User: The target is a response regulatory domain-containing protein from Actinomycetes.

Target sequence: MRCLIVDDSAAFRAAATSMLERAGFDVVGIASTEAEALSCAQQLHPDVILLDIDLGAESGFDVAQALHRAGPPEPSVILISTHDEQDFADLIADSPALGFLPKFALSPESILKLVRS

Starting minibinder: SESEFERVLRELAEKQAARVADDPELVRRLAEQGIDEIYDRFRQKYKEEQPKTPRAIEDLALEALLEVHLLVDQVKEERARRQ

Modelled complex:
């Protein structure tokens, strides 16, 4: 499974990359901004994008919309956050993203469960 | 008194323990495979790095949790292969 990680924390990107690669996922790229995420998605064709809602000055919800508007082939976008899903319930429901995972529940199993559901 | 990092890590460890509490064989295997050593390593890393912001503390705790989740998944997968 080819993954792109979009998060503005270098520490989190490194830790998530290590965890996913040790589980047999292929982390094909990392990004910290909308522009980088769109460029990486177009160039690398990930299967799954882990997308942090809080990208500092930018919102992951806007990035998810931009990725959807870019059209096929469309990766499975999973929104991630340190906050619980209930804090964003309406925004998540309106998003084209596949789903949402709190970062404290992020694991190879939880990603696969969403992708395969 | 308990530091912010120690509180965050304890709360995460309690959530993780609750997620596997009804599977005693998994709990035993995780103990044998070093789940407590992961937590201890990150307590030491906190002492050495001394992160100062809430975000840096949270990121360190998340790093620990990602390692724990990987260990749990690997132990589950190993058990499934042996069946």

All structures here are modelled, and every effect on binding is a prediction drawn from them, not a measurement. What does the binder edit K15F do in the first step?

Model: With K15F, computed binding goes down. Binder Lys15, on helix 1, only grazes target Phe104. The phenylalanine variant cannot be placed reliably on the target, so its contacts offer no explanation. The starting design remains the current lead.

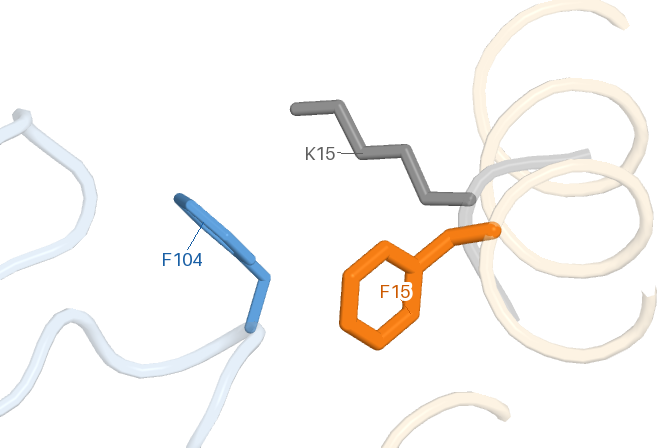
K15F beside target Phe104, with the variant laid onto the earlier design's pose, the old side chain in gray, the new one in orange and the target in blue. These views use one predicted model apiece and draw its polar contacts as dashes; the text counts only contacts that most of the models share.

User: What about R19L, on the same helix?

Model: The modelled interface improves, and R19L joins the current lead. Binder Arg19 hardly reaches target Phe104 and Ala105, whereas leucine rests against both. A nonpolar side chain probably suits this hydrophobic patch better than a charged one. The gain comes even though binder His69 loses its hydrogen bond to the backbone of target Leu106.

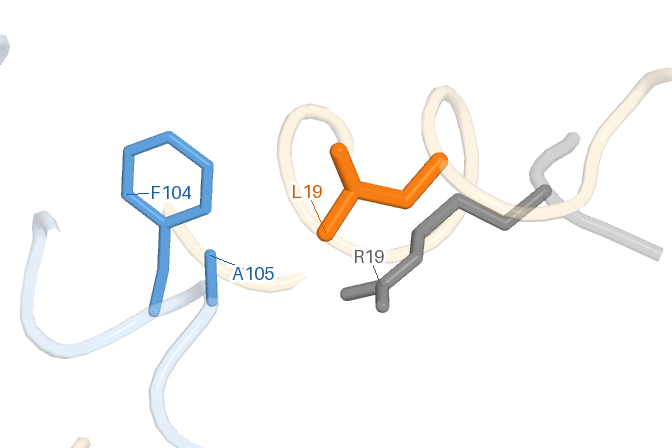
R19L with target Phe104 and Ala105.

User: How does K76E compare with that design?

Model: It comes out behind in the prediction, so Lys76 stays. This lysine on binder helix 4 forms a salt bridge with target Glu109. Glutamate would put a negative charge opposite another, a plausible cause, although the variant has no dependable pose in which to check it.

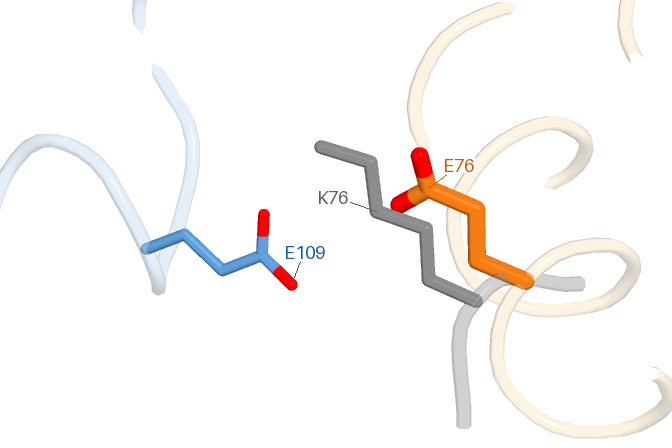
K76E with target Glu109.

User: What happens with L65I?

Model: Computed binding goes up sharply, and L65I is carried forward with R19L. Both leucine and isoleucine at this helix 4 position lie against target Phe104. Elsewhere, binder Leu70 gains contact with target Ala23, binder His69 stops touching target Ala105 and Leu106, and the charge of binder Asp73 is no longer close to target Glu109. Isoleucine branches nearer the backbone and may seat the helix differently, but no single contact clearly explains so large a gain.

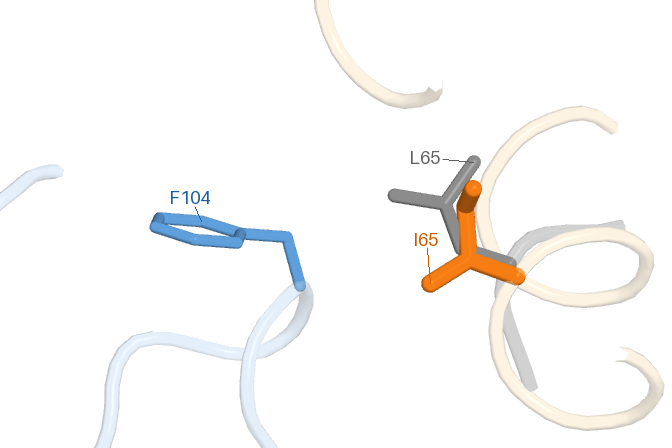
L65I with target Phe104.

User: And if the next step is K15N?

Model: The modelled interaction gets much weaker, and the edit is dropped. In the current lead, binder Lys15 leans on target Phe104. The asparagine variant yields no trustworthy pose, so the reason is uncertain, but lysine's long, flexible chain may cover the ring in a way that a short amide cannot.

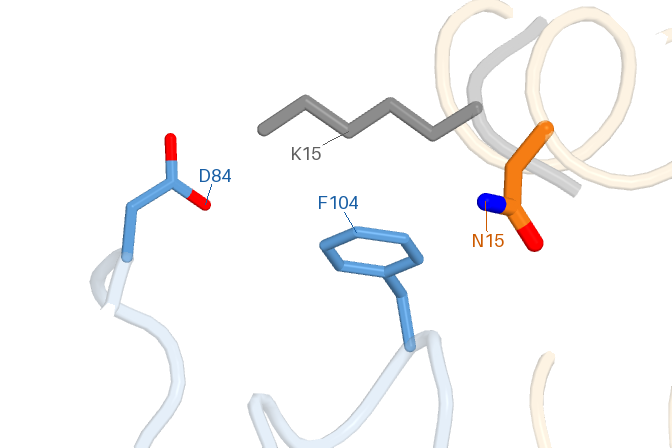
K15N laid onto the earlier design's pose, with target Asp84 and Phe104.

User: What does H69N do?

Model: H69N comes out far ahead in the prediction and becomes part of the current lead. Binder His69, on helix 4, hydrogen-bonds to the backbone of target Phe104 and touches target Ser107. Asparagine gives up the Ser107 contact and bonds to the backbone at both Phe104 and Leu106, suggesting that its compact amide fits this stretch better. Binder Asp73 also trades contact with target Pro108 for a backbone hydrogen bond at target Glu109, despite their like charges, while binder Leu70 leaves target Ala23.

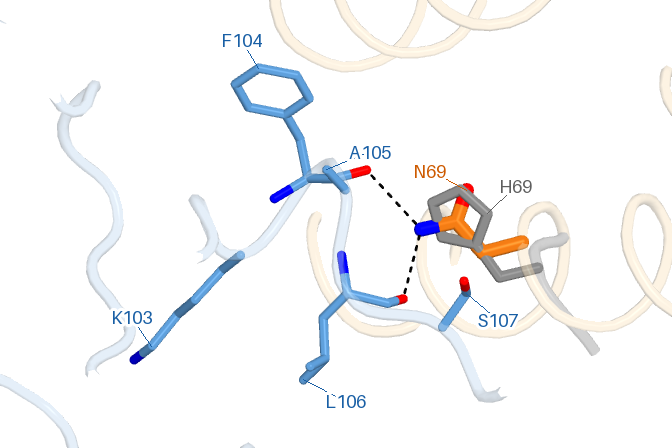
H69N with the target stretch from Lys103 to Ser107.

User: How does L12E fare?

Model: Computed binding stays about level, so Leu12 is retained. On binder helix 1, Leu12 only brushes target Phe104, while glutamate settles against it. Binder Val8 and Leu62 also reach that ring, and binder Glu58 gains a hydrogen bond to target Thr82. However, binder Lys15 and Leu19 lose their hold on the Phe104 patch, so gains and losses may cancel.

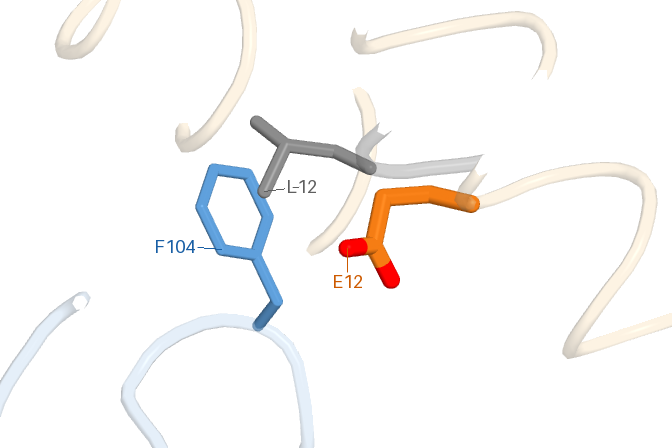
L12E with target Phe104.

User: What about reversing a charge with R41E?

Model: The prediction is essentially unchanged, as is the current lead. Position 41 is on binder helix 3, where neither arginine nor glutamate makes lasting contact with the target, which probably explains why its charge matters little.

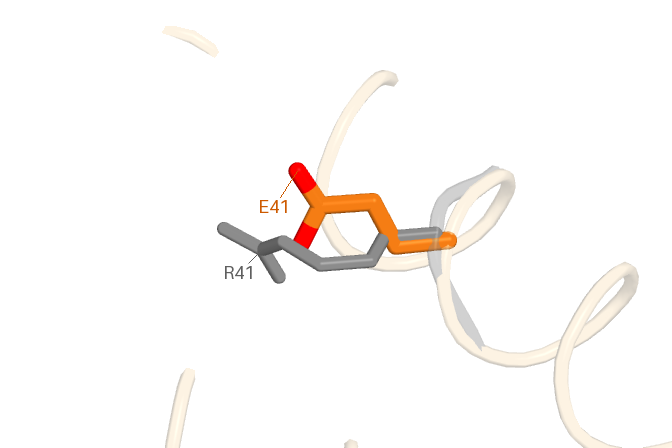
R41E, with no target residue near enough to draw.

User: And A17F?

Model: The modelled interface holds steady, and the edit is not kept. Although position 17 lies on helix 1 between binder Lys15 and Leu19, neither alanine nor phenylalanine engages the target consistently. The added hydrophobic surface appears to have no partner.

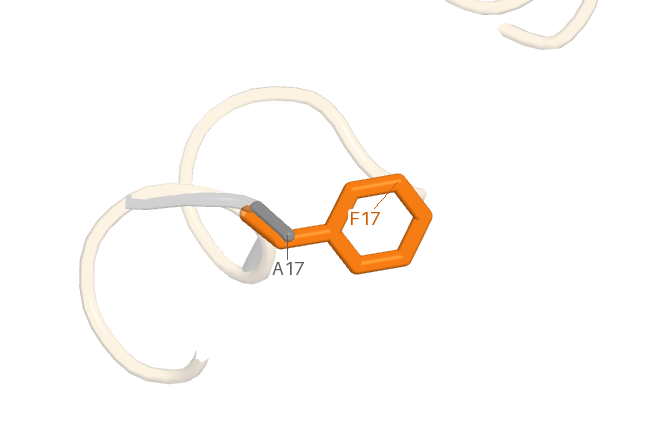
A17F, with no target residue within drawing range.

User: What does E58A change?

Model: It comes out about even in the prediction, so Glu58 stays. This residue on binder helix 4 rests against target Thr82, and alanine loses that contact. The contact therefore seems to contribute little.

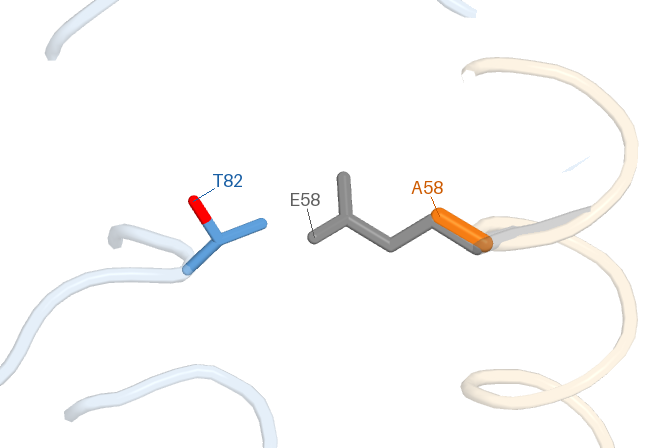
E58A with target Thr82.

User: Back at position 19, what does L19F do?

Model: The modelled interface deteriorates, and the current lead keeps Leu19. Phenylalanine touches target Phe104 and Ala105, as leucine does, and extends to target Pro102. The wider contact does not explain the loss. Since leucine also outranks arginine here, the site seems to prefer a nonpolar side chain of moderate size.

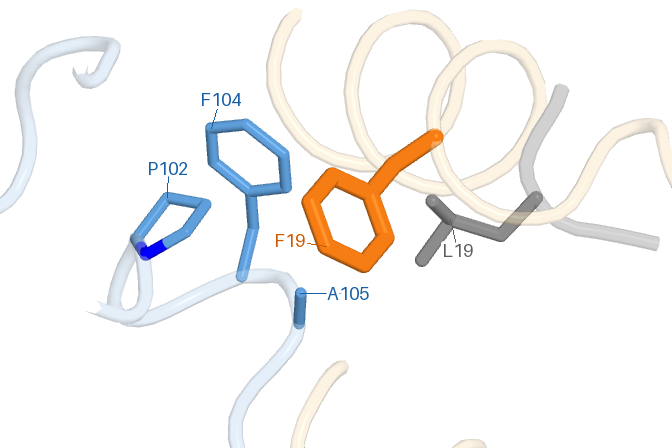
L19F with target Pro102, Phe104 and Ala105.

User: How does R55L turn out?

Model: Computed binding hardly moves, and the edit is set aside. Binder Arg55, on helix 4, forms salt bridges with target Asp7 and Asp8, while leucine has no persistent target contact. Those bridges may bring little net benefit, since pairing charges also means stripping away some of their water.

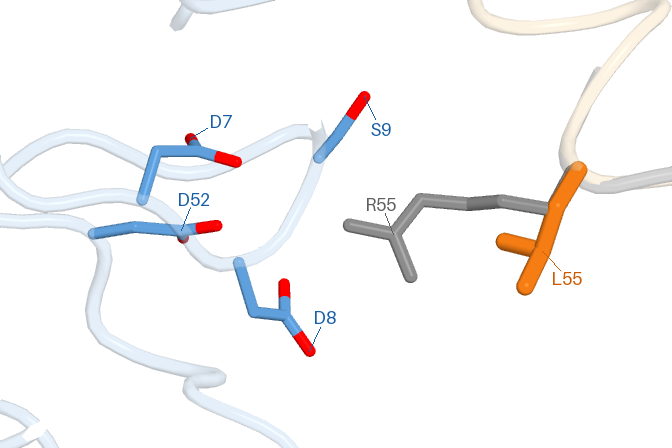
R55L with target Asp7, Asp8, Ser9 and Asp52.

User: What happens with A13G?

Model: The modelled interaction is about as strong as before, and Ala13 remains. Neither residue at this position on binder helix 1 keeps contact with the target. Glycine can destabilize a helix, but no such cost shows in this prediction.

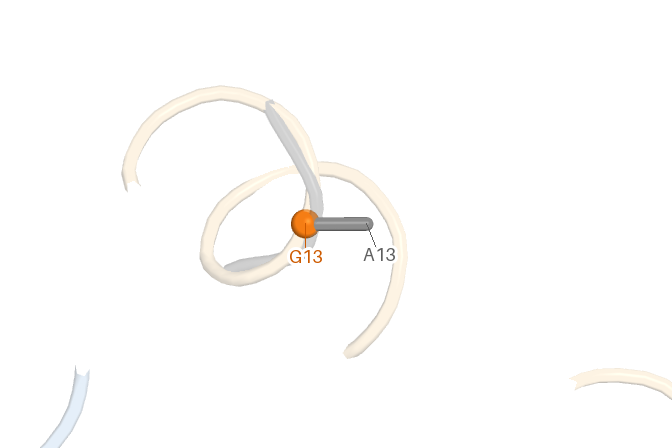
A13G, with no target residue close enough to show.

User: And L62F?

Model: L62F comes out behind in the prediction and is not carried forward. Binder Leu62, on helix 4, lies against target Lys103. Phenylalanine keeps that contact and adds target Thr82 and Phe104, while binder Asp73 gains a hydrogen bond to target Ser107. The rigid ring may fit less comfortably, though the contacts alone do not show why.

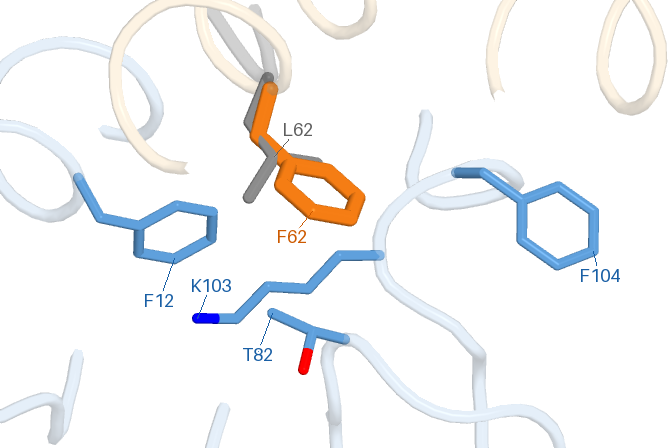
L62F with target Phe12, Thr82, Lys103 and Phe104.

User: What does the step to L70I give?

Model: Computed binding goes down steeply, so Leu70 stays. At this position on binder helix 4, both isomers touch target Met19 and Arg22, leaving the loss unexplained by any change of partners. Shape is a likely factor: branching next to the backbone may suit position 65 yet disturb the fit here.

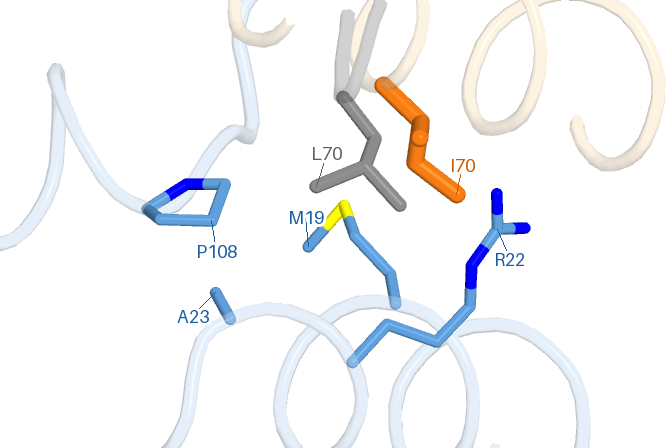
L70I with target Met19, Arg22, Ala23 and Pro108.

User: How about L66Y?

Model: The modelled interface deteriorates badly, and the edit is dropped. Binder Leu66, on helix 4, nestles among target Ala15, Ala16, Met19 and Leu106. Tyrosine also reaches target Phe12 and Lys103, hydrogen-bonding to the latter's backbone, and binder Asp59 and Leu62 pick up contacts too. Fitting a large ring and a polar hydroxyl into this hydrophobic site probably costs more than those contacts return.

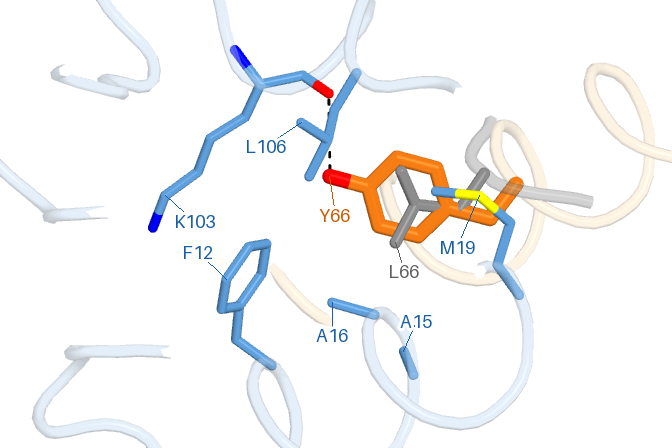
L66Y with target Phe12, Ala15, Ala16, Met19, Lys103 and Leu106.

User: What does R55Y do?

Model: It roughly ties with the current lead in the prediction, so Arg55 is kept. Like leucine, tyrosine gives up the salt bridges to target Asp7 and Asp8 and finds no stable replacement. This supports the inference that the bridges are dispensable.

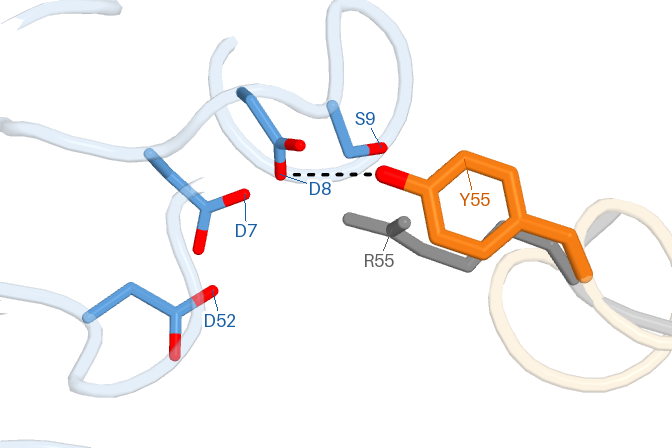
R55Y with target Asp7, Asp8, Ser9 and Asp52.

User: And D73N?

Model: Computed binding is much the same, and Asp73 stays. This aspartate on binder helix 4 hydrogen-bonds to the backbone of target Glu109 but sits near its negative side chain. Asparagine touches target Pro108 instead, and binder Leu70 regains target Ala23. Relief from repulsion may balance the lost bond.

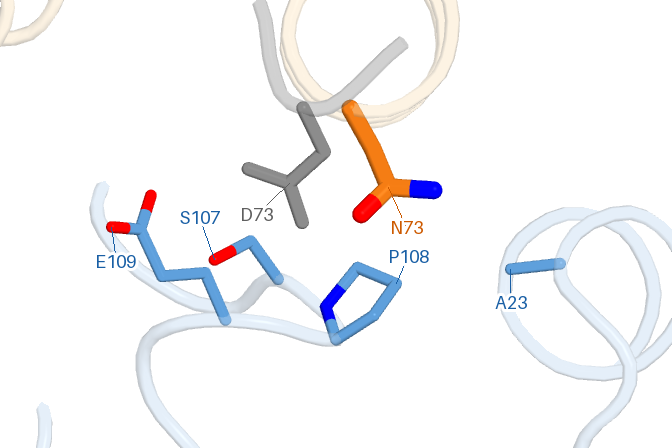
D73N with target Ala23, Ser107, Pro108 and Glu109.

User: What does K15F do when made on the current lead?

Model: The modelled interaction gets far weaker, so Lys15 is retained. Phenylalanine meets target Phe104 as lysine does, but binder Leu19 loses target Phe104 and Ala105. Binder Arg55 also loses its bridge to target Asp7, while binder Leu70 gains target Ala23. The new ring may be crowding Leu19 off its patch.

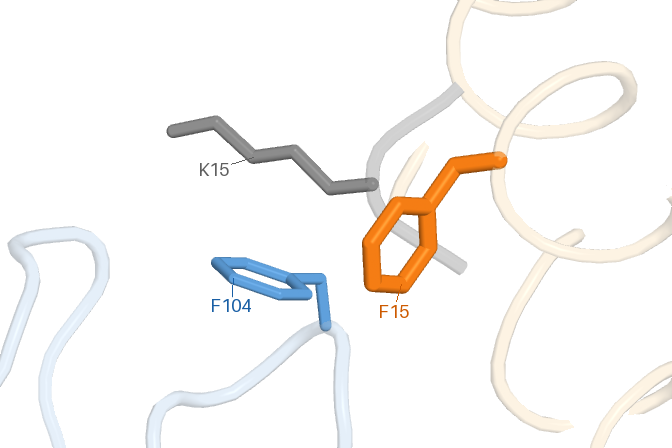
K15F with target Phe104.

User: Which design ranks best overall?

Model: The one carrying R19L, L65I and H69N. It comes out far ahead of the start in the prediction, and its interface is modelled with confidence.

Final sequence: SESEFERVLRELAEKQAALVADDPELVRRLAEQGIDEIYDRFRQKYKEEQPKTPRAIEDLALEAILEVNLLVDQVKEERARRQ

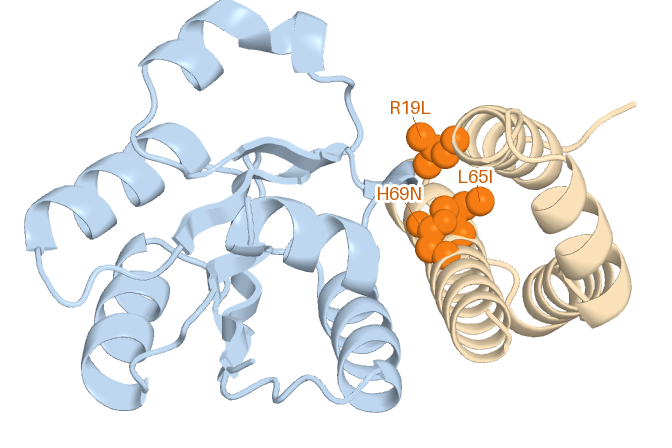
The whole final complex, with the target in pale blue, the binder in pale orange and the side chains that differ from the start as orange spheres.

User: What does this target want from a binder?

Model: The predictions favor an interface carried by binder helix 4, with helix 1 helping to cover target Phe104. Medium-sized aliphatic side chains of the appropriate shape do best: Leu19 and Ile65 against target Phe104, Leu62 against target Lys103, Leu66 in the hydrophobic site around target Met19 and Leu106, and Leu70 against target Met19 and Arg22.

Among polar binder residues, they favor Asn69 for hydrogen bonds to the target backbone at Phe104 and Leu106, a positive Lys76 opposite target Glu109, and the long chain of Lys15 beside target Phe104. Binder positions 12, 13, 17, 41, 55, 58 and 73 tolerate the edits tried, without benefit.

The predictions argue against aromatic rings at binder positions 15, 19, 62 and 66, even where they add contacts, and against asparagine at 15, isoleucine at 70 and a negative charge at 76.